The target is an acyl carrier protein from Frankia.

Target sequence: MVQERLQQIFREIFSDDDLVISDGMTAADVPGWDSLAHINLIYAVEREFSIQIADERLASFATVGDLREHIEELSGVH

Starting binder sequence: SKEERERLYRILKRLFIYFLILAEKGKVSEEAAEALRKLSEEIEEKEEKGEDEIEIYLKVPEKILDIHKLIQ

Folding the sequences together gives this model.
């Protein structure tokens, strides 16, 4: 459930309707995932899951899986 | 609008904070780190003078975006 909703956010942020996310995926794997896109991604995640990601965690997500795990931790959704 | 100004402020502040964390981790060039140091001093000085935080960040969007370009 988190995986599918997060994939939709990625498709919207990066304008790629065919993008398939996986836990091992990094910014190097996704064209356009620069610093501004990262902040927009965090904001979109916060809205979708009704969570607040702490500022000190902004650079803590080396992979998509790291972000998914944090979403699950904060939201209680799997 | 007021909502648009607040949204822009939040994005700019978080982007700036993100850059500070990257610099702390050694993940930015010397040029970017110097630009961040100078901007931090400007922001701190204005905060010390009691300027409103939203207004502080809305006056420096180009400086933050210039640093964004350096980091990319």
């Amino acid at each position: 459930m988190v995986q599918e909703r997060l994939q939709q956010i990625f498709r919207e942020i990066f304008s790629d309707d065919d993008l398939v996310i996986s836990d091992g995926m990094t910014a190097a794997d996704v064209p356009g995932w620069d610093s501004l896109a990262h902040i927009n991604l965090i904001y979109a995640v916060e809205r979708e899951f009704s969570i607040q990601i702490a500022d000190e965690r902004l650079a803590s997500f080396a992979t998509v899986g790291d972000l998914r795990e944090h979403i699950e931790e904060l939201s209680g959704v799997h | 609008s007021k909502e648009e100004r607040e949204r822009l402020y939040r994005i700019l502040k978080r982007l700036f904070i993100y850059f500070l964390i990257l610099a702390e981790k050694g993940k930015v060039s010397e040029e970017a780190a110097e630009a961040l140091r100078k901007l931090s001093e400007e922001i701190e000085e204005k905060e010390e003078k009691g300027e409103d935080e939203i207004e502080i960040y809305l006056k420096v969007p180009e400086k933050i975006l210039d640093i964004h370009k350096l980091i990319q």

All structures and binding outcomes here are computed predictions, and none comes from an experiment.

The first mutant is H68Q, in the binder's third helix, where the histidine rests against the target's Asp34, Ser35 and Leu36. Predicted binding is about the same, so the starting design remains the parent, the design on which the next swap is made. Gln68 stays against Ser35 and hydrogen bonds to the backbone of Leu36, while the binder's Gln72 loses its hydrogen bond to the Ser35 backbone. The gains and losses may roughly cancel.

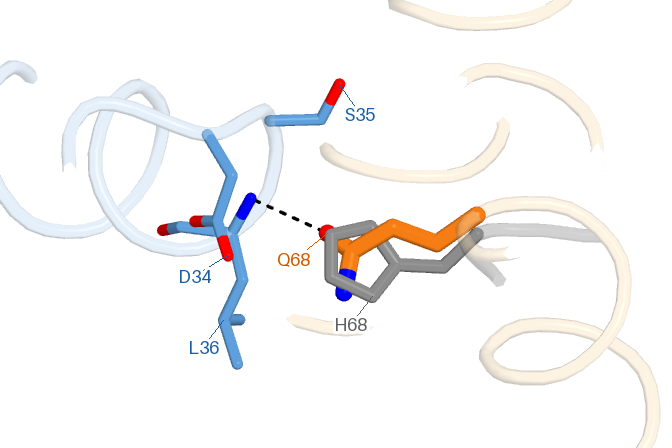
H68Q beside target Asp34, Ser35 and Leu36, with the old side chain in gray, the new one in orange and the target's residues in blue. In every panel, a dashed line is a polar contact in that particular model; some don't hold up in repeat predictions, and the text doesn't count them.

Y18F removes the hydroxyl from a tyrosine in the binder's first helix that lies against target Ser35, His38, Ile39, Leu58 and Ala59. This mutant is predicted to bind about as well as the parent, and the swap is not kept. Phe18 touches the same residues, which suggests that the aromatic ring does the work here and the hydroxyl adds little.

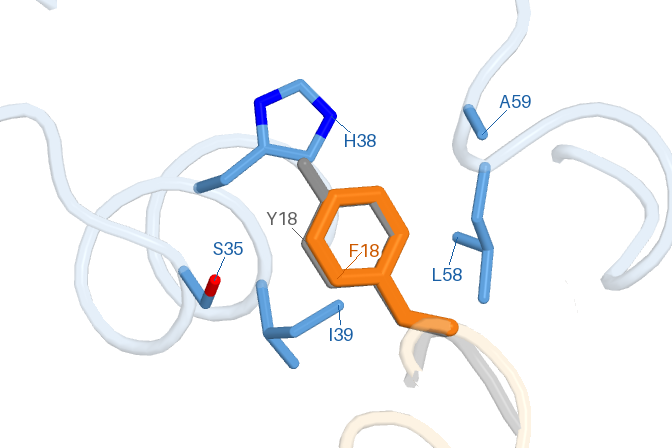
Y18F with target Ser35, His38, Ile39, Leu58 and Ala59.

One turn back along that helix, L15R replaces a leucine nestled against the target's Ser35, Leu36 and Ile39. The prediction is for far worse binding, so the leucine stays. Arg15 still reaches Leu36 and Ile39 but leaves Ser35. Nearby, binder His68 comes away from target Ser35 and Leu36, and binder Gln72 from target Asp34. New contacts from the binder's Ile11 and Arg14 to target Tyr43 do not make up for this. A long, charged side chain probably fits this largely nonpolar spot poorly and unsettles its neighbours.

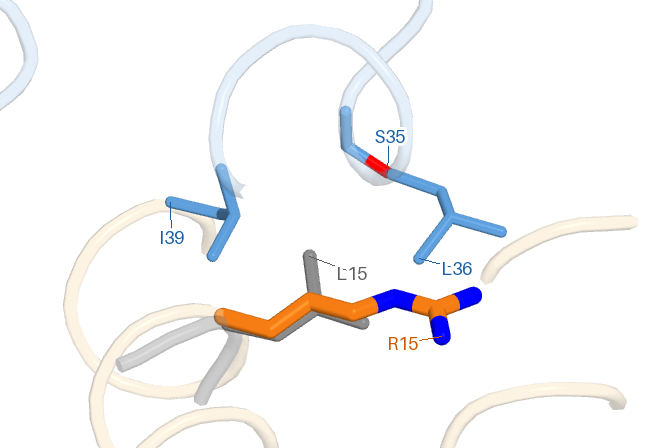
L15R with target Ser35, Leu36 and Ile39.

L15Y puts an aromatic ring in place of the same leucine, again at target Ser35, Leu36 and Ile39. It is predicted to bind far worse than the parent and is dropped. The mutant cannot be placed reliably on the target, so there are no new contacts to interpret. One plausible explanation is that a rigid, bulky tyrosine does not fit the space that leucine fills.

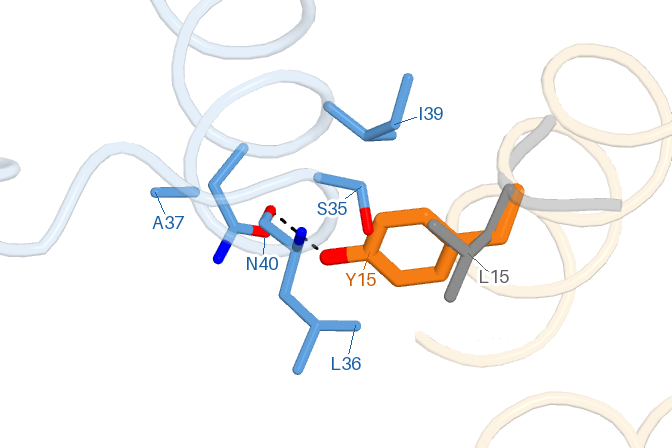
L15Y with target Ser35, Leu36, Ala37, Ile39 and Asn40.

Q72N shortens the binder's C-terminal residue by one methylene. The glutamine lies against target Asp34 and hydrogen bonds to both the side chain and the backbone of target Ser35. This mutant is predicted to bind better and becomes the parent. Asn72 keeps those same interactions, and the gains appear in the binder's first helix: the Arg10 backbone hydrogen bonds to target Tyr43, and Ile11 and Arg14 settle against that tyrosine. The shorter amide may let the binder seat itself a little differently while still holding Ser35.

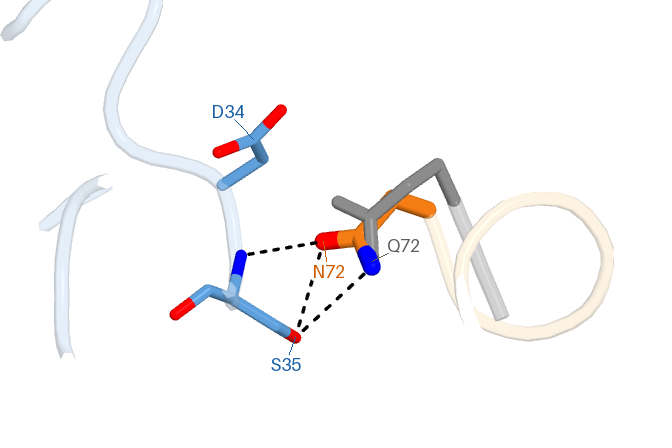
Q72N with target Asp34 and Ser35.

With Asn72 in place, R10L changes the first-helix arginine whose backbone hydrogen bonds to target Tyr43. Predicted binding is essentially unchanged, and the parent keeps its arginine. Leu10 makes the same hydrogen bond, as one would expect of a main-chain interaction. The binder's Lys25 also comes into contact with target Ala59, to no evident benefit.

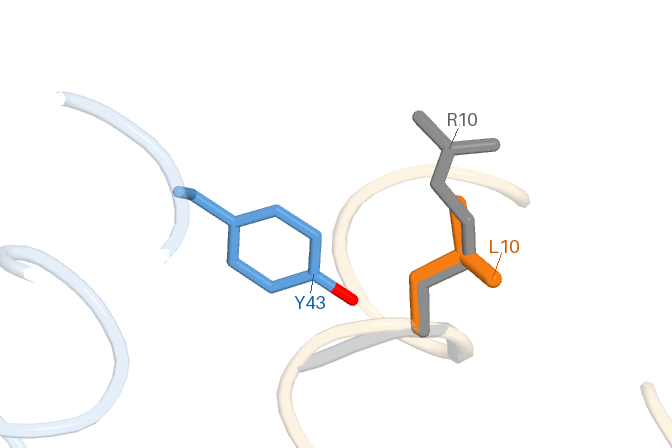
R10L with target Tyr43.

H68T returns to the third-helix histidine, which in this parent touches target Asp34, Ser35 and Leu36 and hydrogen bonds to the Leu36 backbone. Binding is predicted to be far worse, and His68 is retained. Thr68 makes no lasting contact with the target. Since glutamine is tolerated here in the starting design, reach probably matters more than the ring itself. Histidine and glutamine can both carry a polar group across to the target's backbone, whereas the short, beta-branched threonine seems unable to.

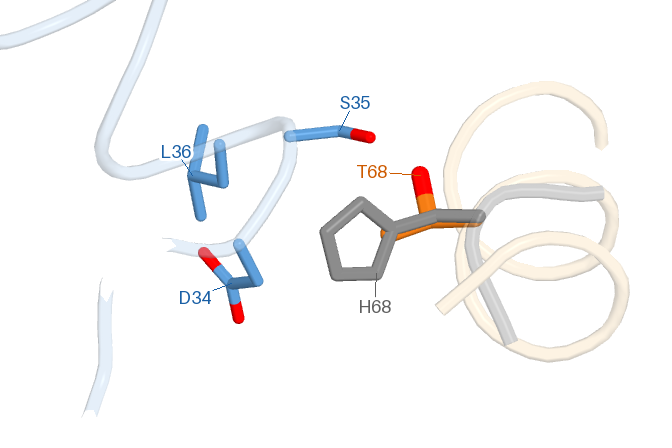
H68T with target Asp34, Ser35 and Leu36.

L15V trims the first-helix leucine that meets target Ser35, Leu36 and Ile39, keeping the position aliphatic. The mutant is predicted to bind far worse and is discarded. Val15 holds on to Leu36 and Ile39 but no longer reaches Ser35. Taken with the arginine and tyrosine results, this suggests that hydrophobicity alone is not enough and that the site suits leucine's particular length and shape. Valine's lower helix propensity could add to the cost.

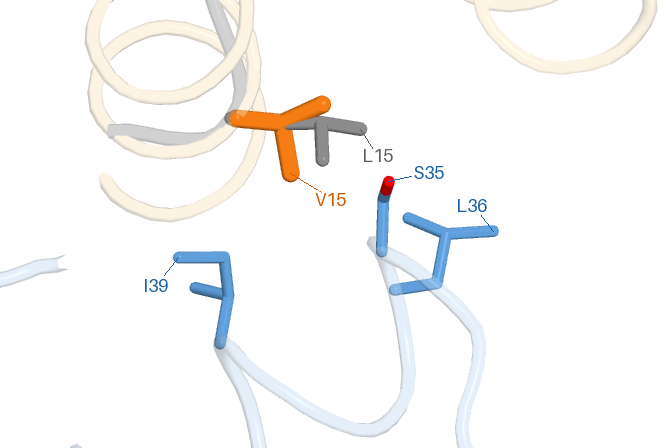
L15V with target Ser35, Leu36 and Ile39.

Near the end of the binder's third helix, I71L moves the branch point of a side chain that only grazes target Ser35. Predicted binding gets worse, so Ile71 stays. Leu71 has no persistent contact with the target. Losing so light a touch hardly explains the result, and the isoleucine may also help to position the end of the helix, between the binder's His68 and Asn72.

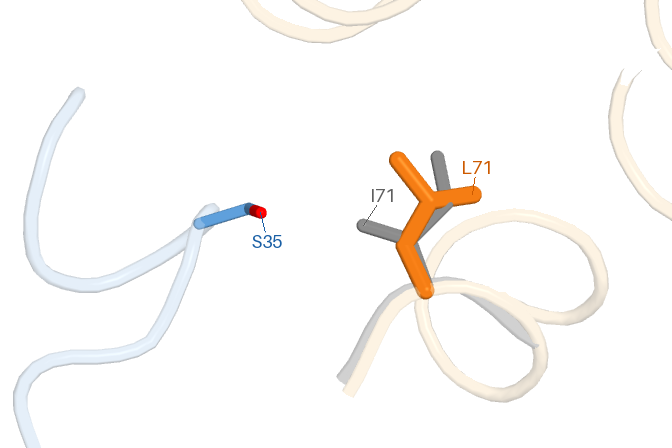
I71L with target Ser35.

I21Q puts an amide in place of a first-helix isoleucine that leans on the target's Glu56 and Ala59. The prediction is for better binding, and this mutant, carrying both Gln21 and Asn72, becomes the parent. Gln21 keeps the isoleucine's contacts and adds hydrogen bonds to the backbone of target Asp55, Leu58 and Ala59. Around it, binder Ile17 now meets target Leu58 and binder Lys25 meets Ala59, although binder Ile11 leaves target Tyr43. A short target helix ends here, and helix ends tend to leave backbone groups without partners. An amide that can both donate and accept hydrogen bonds is likely to satisfy them in a way that a hydrocarbon cannot.

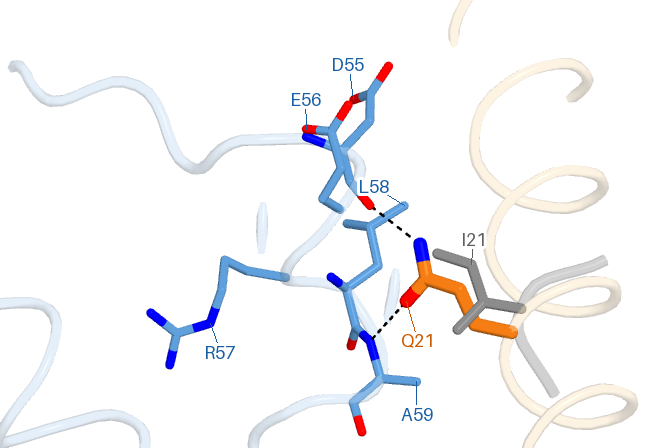
I21Q with target Asp55, Glu56, Arg57, Leu58 and Ala59.

Q21R exchanges that glutamine, which bonds to the backbone of target Asp55, Leu58 and Ala59 and rests on Glu56 and Ala59, for a positively charged residue. It is predicted to bind far worse, so the parent keeps Gln21. Arg21 merely brushes Asp55, Glu56 and Ala59, and the backbone hydrogen bonds are gone. Binder Ile17 also loses target Leu58, and binder Asn72 no longer sits snugly against target Ser35. Despite the acidic residues nearby, this spot appears to reward hydrogen bond geometry and fit more than opposite charge.

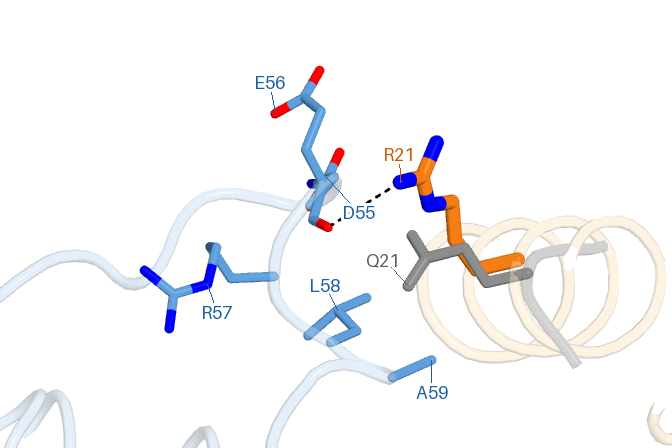
Q21R with target Asp55, Glu56, Arg57, Leu58 and Ala59.

K13R alters a first-helix lysine that has no regular contact with the target. Predicted binding stays level, and the swap is not carried forward. Arg13 does form a salt bridge with target Asp55, while binder Asn72 loses its packing against target Ser35. The bridge may be worth little because it competes with water, and because Asp55 already pairs with the binder's Arg14.

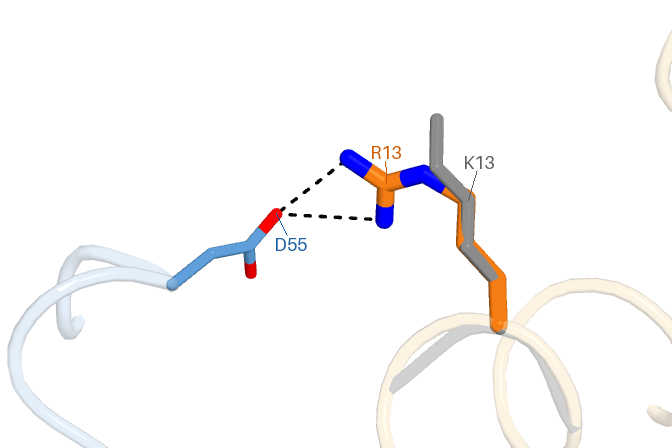
K13R with target Asp55.

R10K keeps the positive charge at the binder position whose main chain bonds to target Tyr43. The mutant is predicted to bind much like the parent, which stays as it is. Lys10 only skims Tyr43, without the hydrogen bond. With leucine and lysine both tolerated, neither the arginine side chain nor that bond looks essential.

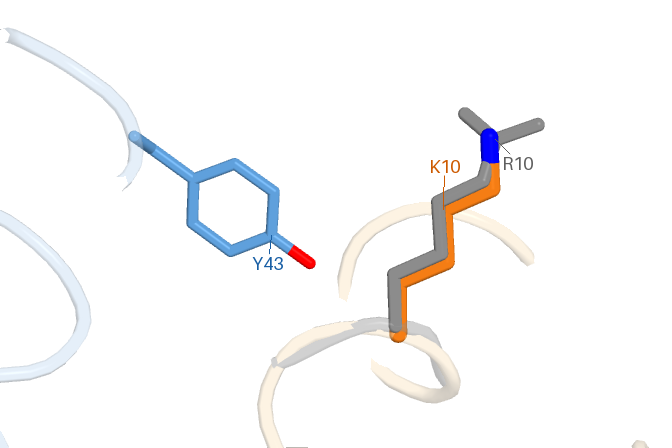
R10K with target Tyr43.

E62P places a proline in the binder's third helix, at a glutamate that does not engage the target. Here the predicted binding is worse, and Glu62 is kept. Pro62 does not engage the target either. Binder Asn72 loses its packing on target Ser35, but that also happens with K13R at no apparent cost, so the contacts do not explain the drop. More likely, proline, which lacks a backbone NH, distorts the helix that presents the binder's His68 and leads to Asn72.

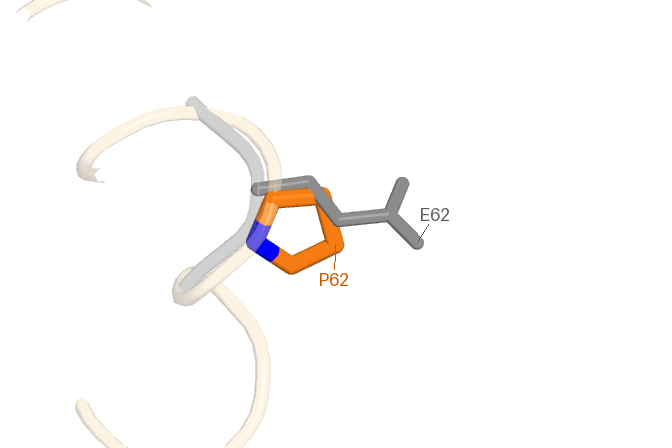
E62P, with no target residue close enough to be drawn.

L20K introduces a charge at a first-helix leucine that adjoins the binder's Gln21 but has no sustained contact with the target. There is no real change in predicted binding, and the parent retains Leu20. Lys20 also stays clear of the target. Consecutive residues in a helix point about 100 degrees apart, which is probably why this position can be tolerant while the next is so sensitive.

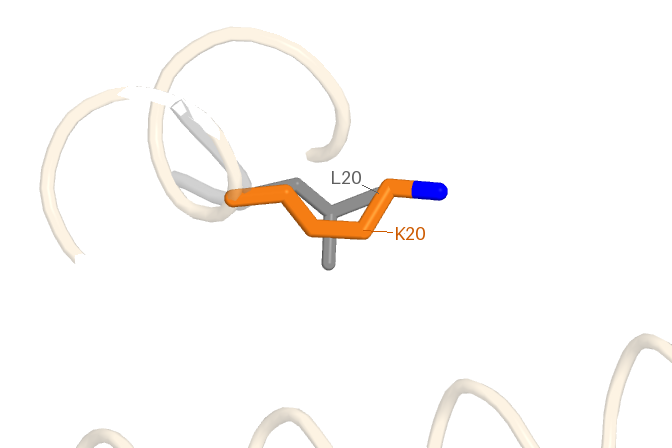
L20K, with no target residue near enough to show.

E55D shortens the binder's Glu55, a third-helix residue away from the interface. Mutant and parent are predicted to bind about equally well, so the swap is left out. The new aspartate finds no partner on the target, and a change that preserves charge this far away presumably has little effect on the binding surface.

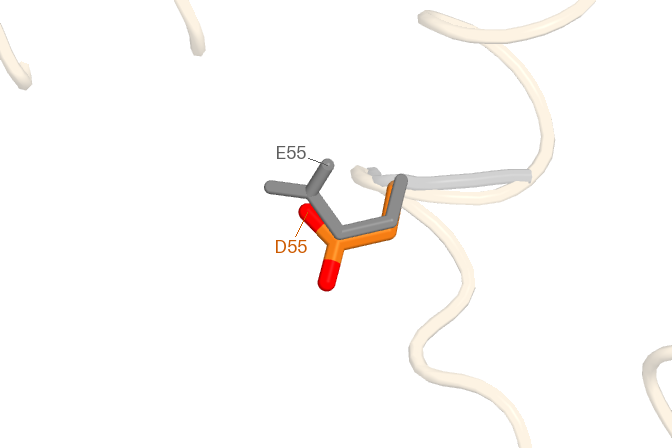
E55D in the binder, with no target residue within drawing range.

K38E reverses a charge in the binder's second helix, where the lysine makes no stable contact with the target. Predicted binding holds about steady, and the parent is unchanged. Glu38 likewise lies off the interface, which probably accounts for the tolerance. Binder Asn72 again loses its packing against target Ser35, another sign that this particular contact matters little.

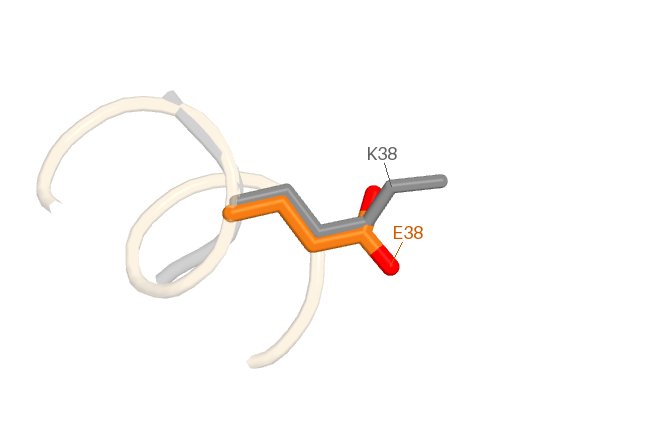
K38E, with no target residue close enough to appear.

The best design overall is I21Q/Q72N, which is predicted to bind far better than the starting design and has a confidently modelled interface.

Final binder sequence: SKEERERLYRILKRLFIYFLQLAEKGKVSEEAAEALRKLSEEIEEKEEKGEDEIEIYLKVPEKILDIHKLIN

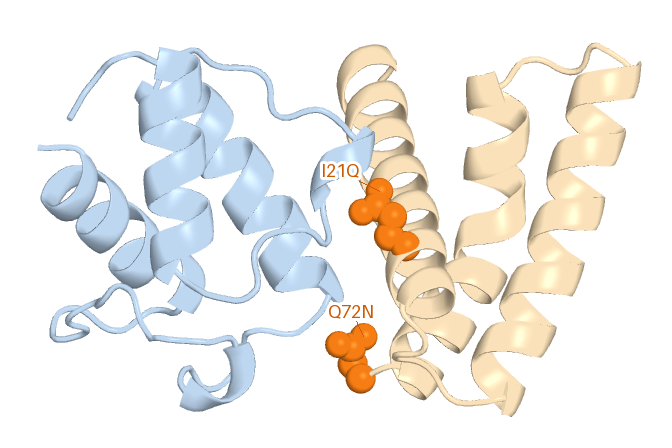
The whole final complex, with the target in pale blue, the binder in pale orange and the side chains changed by I21Q/Q72N as orange spheres.

For this target, the predictions favor a binder that lays one helix across the nonpolar surface formed by the target's Leu36, Ile39 and Leu58, with polar anchors on either side. On that helix, they favor leucine at position 15, an aromatic ring at 18 (tyrosine or phenylalanine) and glutamine at 21 to bond with the backbone of target Asp55, Leu58 and Ala59. The binder's Arg14 also looks central, lying against target Ile39, Tyr43 and Leu58, forming salt bridges with Glu46 and Asp55 and bonding to the Ile53 backbone. Binder Ile17, Phe19 and Lys25 add packing, but no mutant tests them or Arg14. Near the binder's C-terminus, the patch from target Asp34 to Leu36 is best served by a polar side chain with enough reach at 68, such as histidine or glutamine, along with isoleucine at 71 and asparagine at 72.

The predictions argue against a charged, bulkier or shorter residue at binder position 15, arginine at 21, a short side chain like threonine at 68, leucine at 71 and proline within the third helix. The swaps tried at binder positions 10, 13, 20, 38 and 55 make little difference, even when one adds a salt bridge. Predicted binding gains most from amides of suitable length placed against the target's exposed backbone, with the nonpolar centre of the interface left intact.